Client: Which surface does my 75-residue minibinder cover on its target, a putative gamma-glutamylcyclotransferase from Pseudomonadota?

Target: MDHCFTYGSLMCEDIFTAVTGLVLRPEAAVLEGYARHPVIGTDYPGVRRRDGARVPGRLYRNVSPAGVAYLDRFEGDEYRRERLEVTLCDGHTVAAWVYVFDTAQGHRLDAGPWDFEHFLREGKARFLLRHPPAPL

Starting binder: SREVLERIRRGREFLRERPRPRIRSEEDLERQVEAYYMVRVMPLAISGEAEIDEEYARRRLREIFRTIMEYLQRQ

Computed backbone of the complex, before any changes:
């Protein structure tokens, strides 16, 4: 069982359950040394390395192998799954899977920040119609 | 059980026929939730890979599909 750090649409528990089939309660966490940007033309973000930057997100603990496989299918080839350390609210670090945006596609990241609250209000429904959890 | 396997089969057919959700009523919403639950969640409970709180999982799925339904109604 592995941990997964989420920083975009999967921060929403309902989306996470729809993708993985798992009912897990996430906790706040931070990915240091990365920056989160909008993917141009979409409602979702990507992260890339940026010294001194940090990405707020949510950690899901103990994601089953089947859950990780569903996440891989949902994220597709725009992301690479990397094992990175994330920092919890108490300052401890844990290793977790993170879907880092493919560096070969870096031109698709906007320069500005991605805003989760804006996503919740304006983009979530559109995102779900364009990217439904894959049928089996 | 035979009933569960049949519900999974029906759910798979339902989702295959609807690659994008089509939710125009509360009845459509419940059908979508049932199909998705039986296809994506129930197999994990059967295999023992996860402990599943069915009522909680269905509530979370209902929330996501209601968001879709409301968006579609405003198009």
């Amino acid at each position: 069982m592995d941990h997964c750090f989420t920083y975009g649409s999967l921060m929403c528990e309902d989306i996470f359950t729809a993708v993985t089939g798992l009912v897990l309660r996430p906790e706040a966490a931070v990915l240091e040394g990365y920056a989160r940007h909008p993917v141009i033309g979409t409602d979702y973000p990507g992260v890339r390395r940026r010294d001194g930057a940090r990405v707020p997100g949510r950690l899901y603990r103990n994601v089953s192998p089947a859950g990780v496989a569903y996440l891989d299918r949902f994220e597709g080839d725009e992301y690479r799954r990397e094992r990175l350390e994330v920092t919890l609210c108490d300052g401890h670090t844990v290793a977790a899977w993170v879907y880092v945006f493919d560096t070969a596609q870096g031109h698709r990241l906007d320069a500005g920040p991605w805003d989760f609250e804006h996503f919740l209000r304006e983009g979530k429904a559109r995102f779900l119609l364009r990217h439904p959890p894959a049928p089996l | 059980s035979r009933e569960v396997l049949e519900r999974i089969r029906r759910g798979r057919e339902f989702l295959r026929e609807r690659p994008r959700p089509r939710i125009r009523s509360e009845e459509d919403l419940e059908r979508q939730v049932e199909a998705y639950y039986m296809v994506r969640v129930m197999p994990l409970a059967i295999s023992g890979e996860a402990e599943i709180d069915e009522e909680y999982a269905r509530r979370r799925l209902r929330e996501i599909f209601r968001t879709i339904m409301e968006y579609l109604q405003r198009q």

Consultant: It covers the target's helical stretch from E13 to T20, the following loop, and the region from K124 to L136, mainly using its own second and third helices. All structures and binding outcomes here are computational estimates, and none has been measured.

Client: True or false: V41->Y with I64->W would boost the binder's affinity.

Consultant: False; predicted affinity goes down. In the starting design, binder V41 rests against target G21, and I64 against target D14, I15 and L128. The mutant has no reliable placement. Either large ring might crowd its site, but the pair doesn't reveal which.

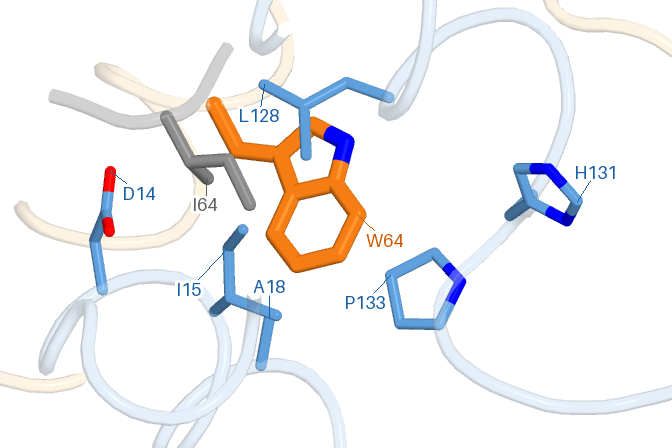
I64->W near target D14, I15 and L128, with the old side chain gray, the new one orange and target residues blue. Only one of the repeated predictions is pictured each time, with dashes for its possible hydrogen bonds; the text follows the consensus of the predictions, so the two can differ.

Client: Any binding penalty from Y56->A with E63->L?

Consultant: None; it's a large predicted bonus, and this mutant becomes the current lead. Binder A56 keeps the tyrosine's contact with target V23 but gives up its hydrogen bond to target E13. Binder E63 sat near target D14, another negative charge, whereas L63 lies against it uncharged. Relieving that repulsion plausibly helps, though neither mutation is tested alone. Binder R60 also gains a hydrogen bond to target T17.

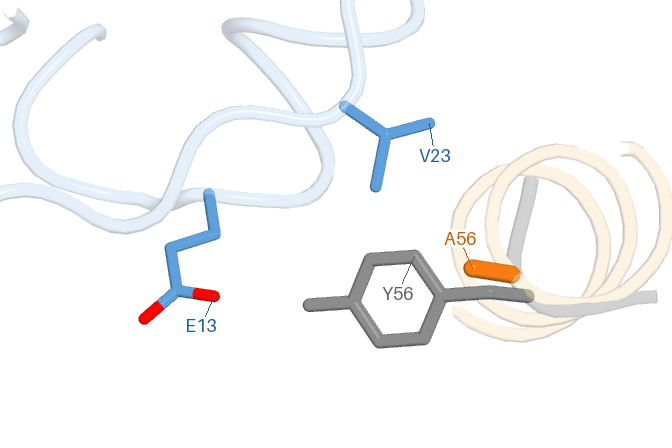
Y56->A beside target E13 and V23.

Client: Does the A56->N mutant still hold onto the target as well as the current lead?

Consultant: No, it's predicted to hold on far less well, with no dependable pose. Alanine and tyrosine both offer target V23 a nonpolar surface, so I infer that a polar amide suits this spot poorly. A56 stays.

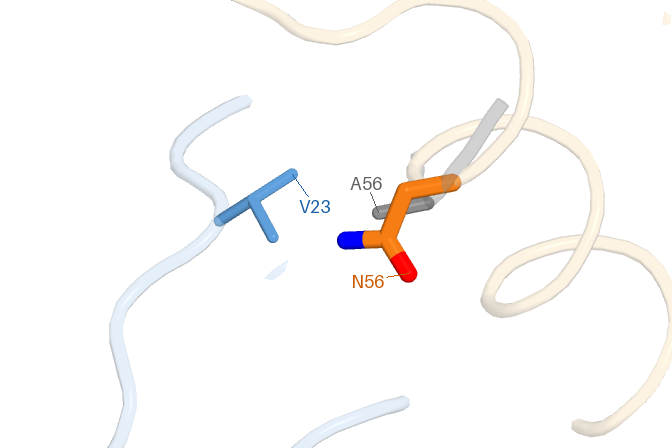
A56->N beside target V23, overlaid on the earlier pose.

Client: What is the impact of A45->K on binding strength?

Consultant: Predicted binding strength increases, so K45 joins the current lead. Neither residue touches the target consistently. Elsewhere, binder Y36 regains a hydrogen bond to the backbone of target A18, while binder L44 loses touch with target L22. These shifts don't clearly explain the gain.

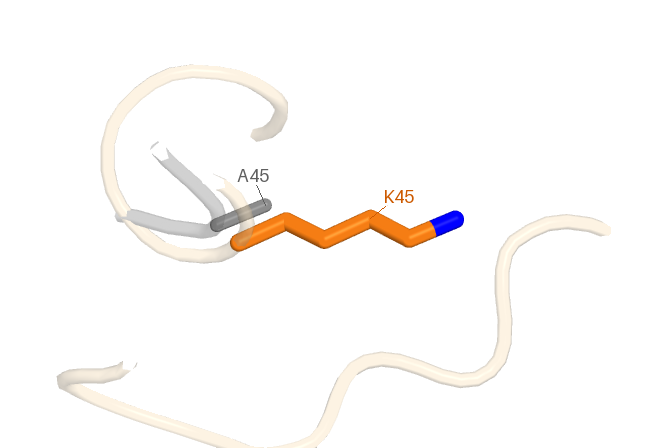
A45->K, with no target residue near enough to draw.

Client: Does V41->T with I64->Y weaken the interaction?

Consultant: No, the modelled interaction tightens, and both carry forward. Threonine is about valine's size and stays against target G21, adding a hydrogen bond to its backbone. Binder Y64 keeps the isoleucine's contacts with target D14, I15 and L128, and trades P133 for A18. Both look like sensible fits, but I can't divide the credit.

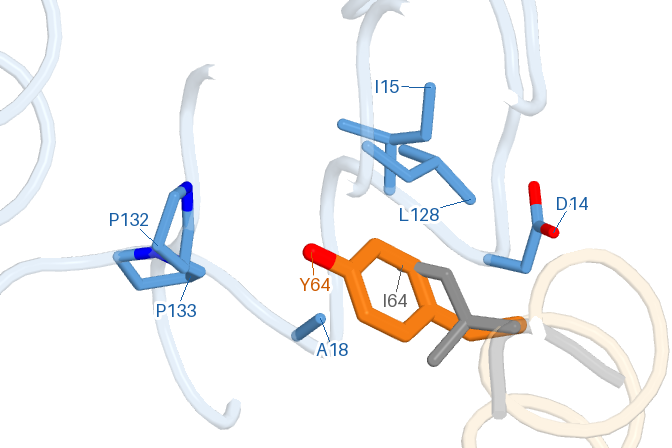
I64->Y among target D14, I15, A18 and L128.

Client: True or false: L44->S with I52->L would boost affinity.

Consultant: False; predicted affinity drops sharply, and the current lead stands. Binder L44 covers target G21 and L22, while I52 only grazes G21. No credible complex emerges for the mutant. Replacing leucine's greasy surface with a small polar serine is my main suspect, though the other mutation may contribute.

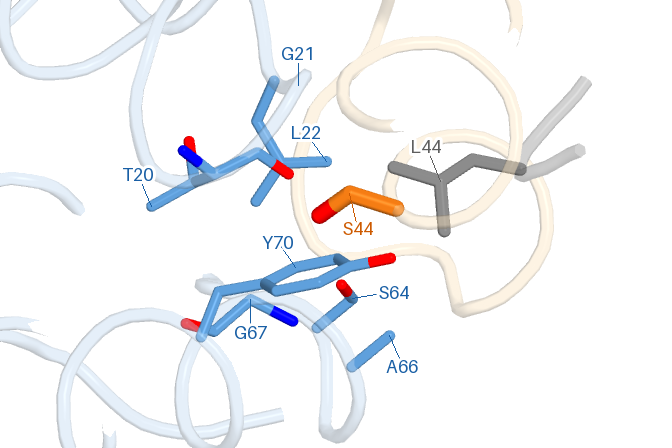
L44->S near target G21 and L22, overlaid on the earlier pose.

Client: Any binding penalty from R40->K with E49->L?

Consultant: Yes, a heavy predicted penalty, so neither is kept. Binder R40 hydrogen-bonds to the target backbone at A18, P133 and A134. Binder E49 hydrogen-bonds to target S64 and the backbone of A66. The mutant has no trustworthy pose. Lysine keeps the charge but lacks arginine's broad hydrogen-bonding head, and leucine's side chain makes no hydrogen bonds, so either could be responsible.

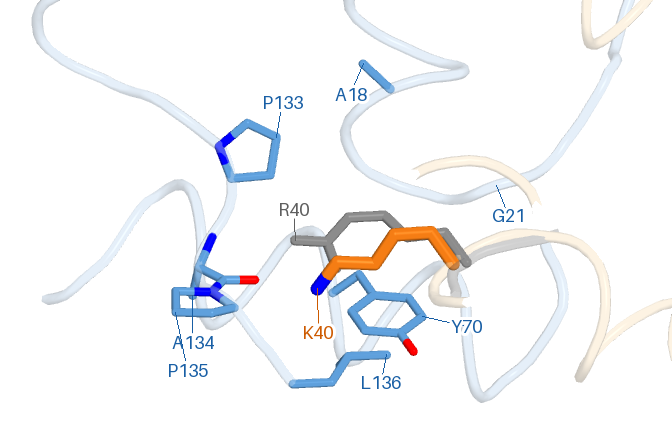
R40->K near target A18, P133 and A134, overlaid on the earlier pose.

Client: Does the A57->E mutant hold on as well as the current lead?

Consultant: No, its predicted hold is much weaker, and A57 remains. The alanine just brushes target T17 and V23. With glutamate, the binder sits differently, and E57 hydrogen-bonds to target Y70. That bond belongs to another arrangement, suggesting that the original site can't accommodate a longer, charged side chain.

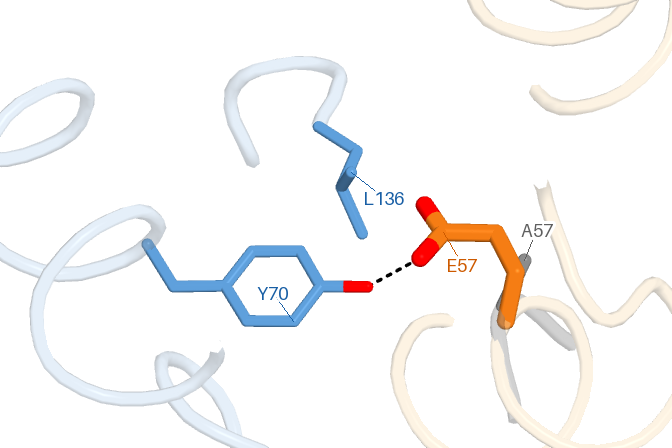
A57->E with target Y70 and L136, the earlier binder overlaid on the mutant's pose.

Client: How does R40->F affect binding strength?

Consultant: Predicted binding strength decreases greatly, so R40 stays. A phenyl ring can't replace the arginine's hydrogen bonds to the target backbone, and the mutant finds no convincing placement. This mutation comes alone, so it is direct evidence that the position matters, probably for those bonds.

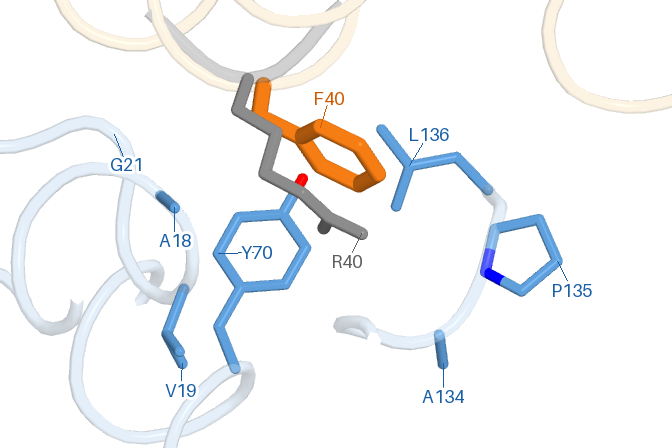
R40->F near target A18, V19 and A134, overlaid on the earlier pose.

Client: Does P19->I with Y64->W weaken the interaction?

Consultant: Yes, severely in the prediction, and both are dropped. Binder P19 only skims target P132, while Y64 nestles among target D14, I15, A18 and L128. The mutant's position is unresolved. Tryptophan again appears in a weaker design and may be too bulky, but removing a proline could also disturb the binder's loop.

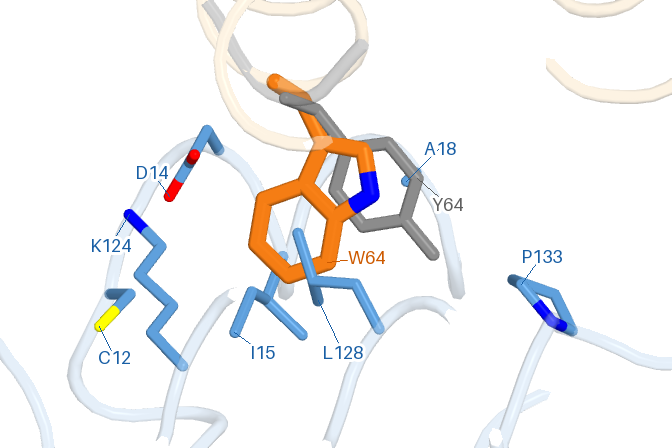
Y64->W near target D14, I15, A18 and L128, overlaid on the earlier pose.

Client: True or false: R60->G would boost affinity.

Consultant: False; predicted affinity stays about level, and the current lead keeps R60. The arginine forms a salt bridge with target E13 and hydrogen-bonds to target T17 and the backbone of L24. Glycine retains only a glancing contact with target D14. Perhaps those polar bonds barely repay the cost of shedding water and immobilizing a flexible side chain.

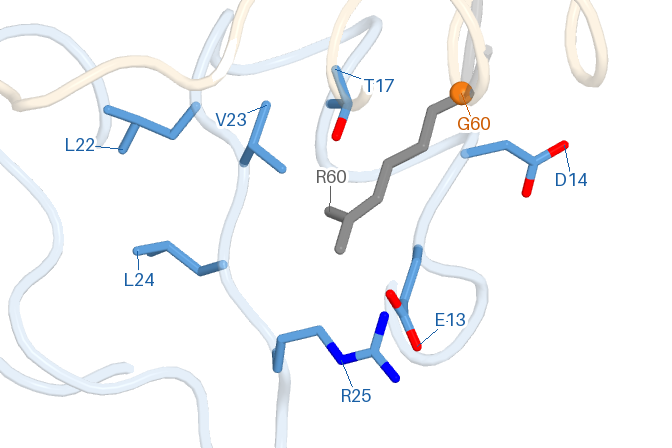
R60->G near target E13, D14, T17 and L24.

Client: Any binding penalty from A57->Y?

Consultant: Yes, a large computed penalty, so alanine stays. The binder shifts to another pose, taking position 57 from the edge of target T17 and V23 to target P133, A134 and P135, with a hydrogen bond to the P133 backbone. Since glutamate also displaces the binder, limited room is a likelier explanation than charge alone.

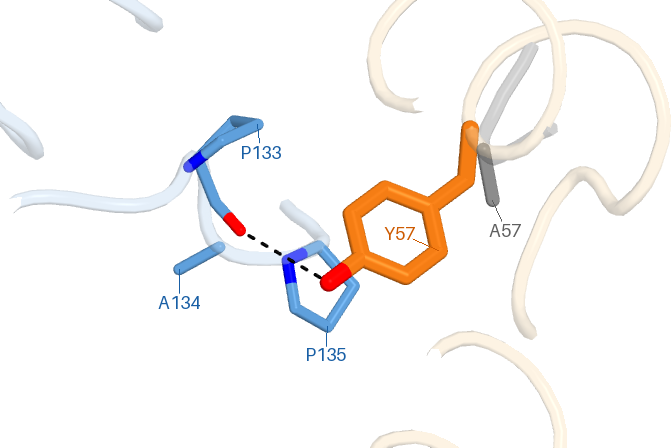
A57->Y with target P133, A134 and P135, the earlier binder overlaid on the mutant's pose.

Client: With T41->Y and Y64->F, does the binder hold on as well as the current lead?

Consultant: No, it's expected to hold on far less well, and neither carries forward. Binder T41 loses its snug hydrogen-bonding side chain at target G21, and Y64 loses its hydroxyl near target D14 and L128. No reliable pose results. Both mutants with Y41 fare poorly, hinting at crowding, but phenylalanine at 64 isn't cleared.

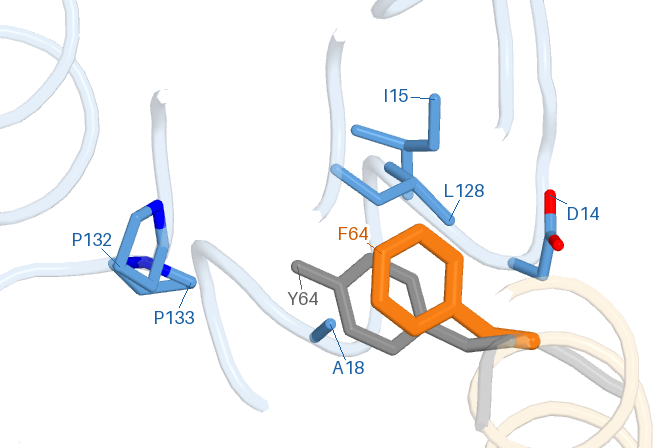
Y64->F near target D14, I15, A18 and L128, overlaid on the earlier pose.

Client: What does R22->E do to binding strength?

Consultant: Binding strength increases in the prediction, making this the current lead. Position 22 is in a binder loop, and neither residue has a lasting contact with the target. The charge reversal might act on the binder's own structure, but the contacts offer no explanation.

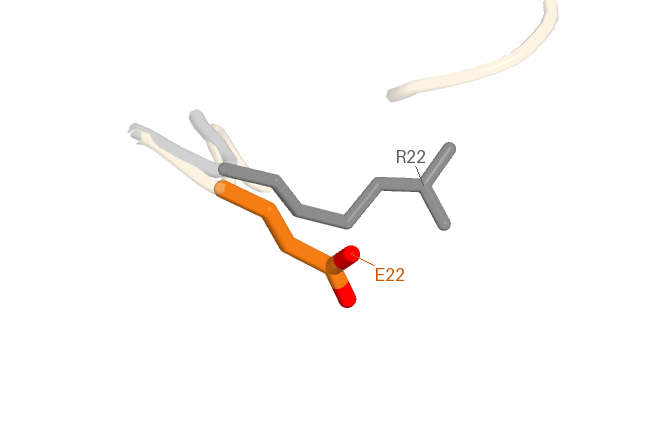
R22->E, with no target residue near enough to draw.

Client: Does Y36->M with E49->Q weaken the interaction?

Consultant: Yes, the predicted interaction is much weaker, so both are left behind. Binder Y36 lies against target A18 and P133, and E49 hydrogen-bonds to target S64 and the A66 backbone. The mutant can't be placed with confidence. Methionine lacks the flat ring and glutamine lacks the charge, and either loss might matter.

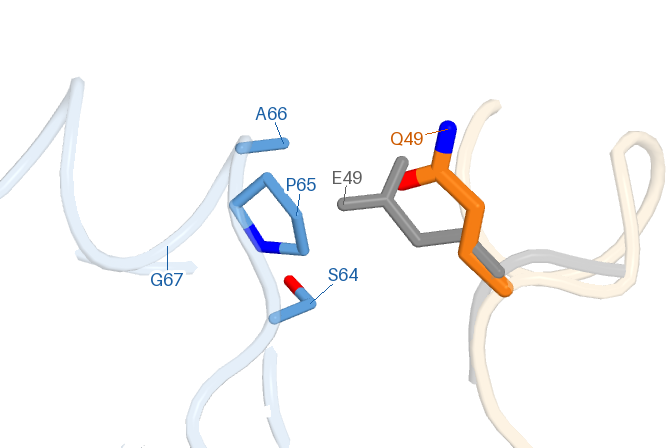
E49->Q near target S64, P65 and A66, overlaid on the earlier pose.

Client: True or false: T41->I with R60->S would boost affinity.

Consultant: False; computed affinity goes down, and the current lead is unchanged. Binder I41 still touches target G21 but can't make threonine's hydrogen bond. S60 touches only target T17, giving up the arginine's salt bridge and hydrogen bonds. Because glycine is tolerated at 60, I suspect the lost threonine hydroxyl, though this pair doesn't prove it.

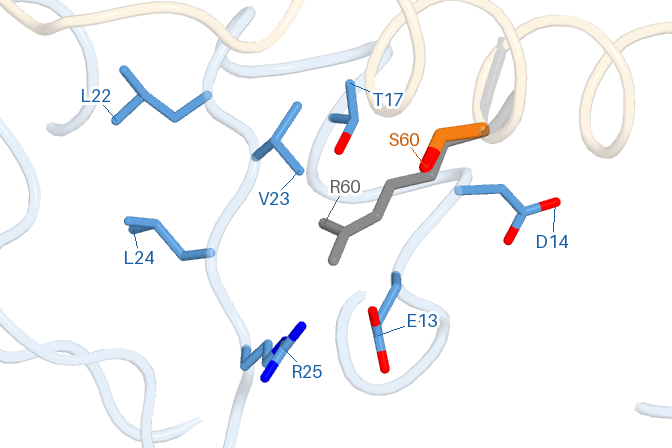
R60->S near target E13, T17 and L24.

Client: Any binding penalty from D28->E?

Consultant: Essentially none is predicted, and no bonus either, so D28 stays. The mutation lengthens an acidic side chain in the binder's second helix, and neither version steadily contacts the target. Binder R40 picks up a contact with target P133, to no evident benefit.

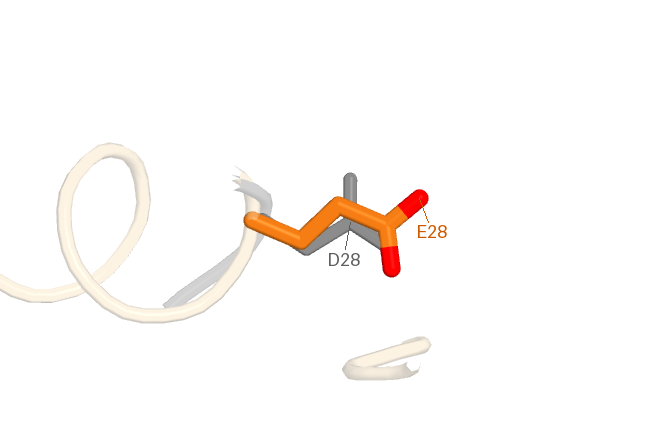
D28->E, with no target residue near enough to draw.

Client: Does the mutant with Y37->F and R60->L hold on as well as the current lead?

Consultant: Yes, about as well in the prediction, though it isn't adopted. Binder position 37 makes no sustained target contact with either ring. L60 lies against target E13, D14 and T17 without the arginine's polar bonds, again suggesting that those bonds are dispensable.

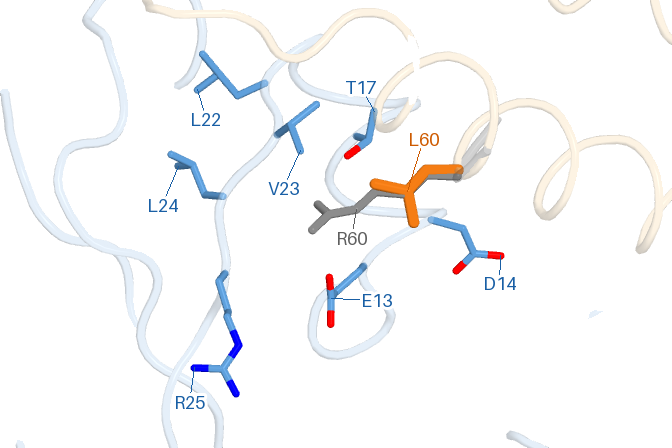
R60->L beside target E13, D14 and T17.

Client: Which design is best overall?

Consultant: The one combining R22->E, V41->T, A45->K, Y56->A, E63->L and I64->Y. Its predicted binding is far better than the starting design's, and its interface is modelled with confidence.

Final binder: SREVLERIRRGREFLRERPRPEIRSEEDLERQVEAYYMVRTMPLKISGEAEIDEEAARRRLRLYFRTIMEYLQRQ

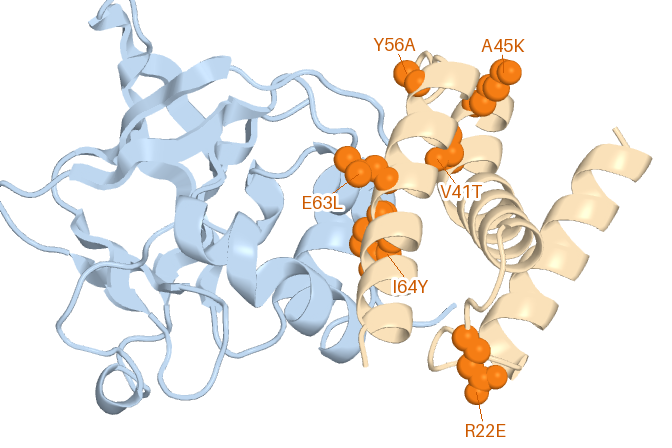
The final complex, with the target pale blue, the binder pale orange and side chains that differ from the start as orange spheres.

Client: So what does this target want from a binder?

Consultant: The predictions favor side chains that can bond to its exposed backbone: arginine at binder position 40, reaching target V19 and A134 in the final model, and threonine at 41, facing target G21. They also favor keeping binder Y36, L44 and E49, although those are only changed in pairs.

Along the binder's third helix, they favor alanine at 56 and 57, an uncharged leucine at 63 beside target D14, and tyrosine at 64 against target I15, A18 and L128. Binder T67, I68, Y71 and L72 cover the target's helix from K124 to L129, but their importance is untested. Position 60 is permissive despite its many contacts, while K45 and E22 help for reasons the interface doesn't show.

The predictions argue against larger residues at 57, asparagine at 56 and phenylalanine at 40. On the less certain evidence of paired mutations, they also discourage lysine at 40, tyrosine at 41, tryptophan at 64 and a negative charge facing target D14.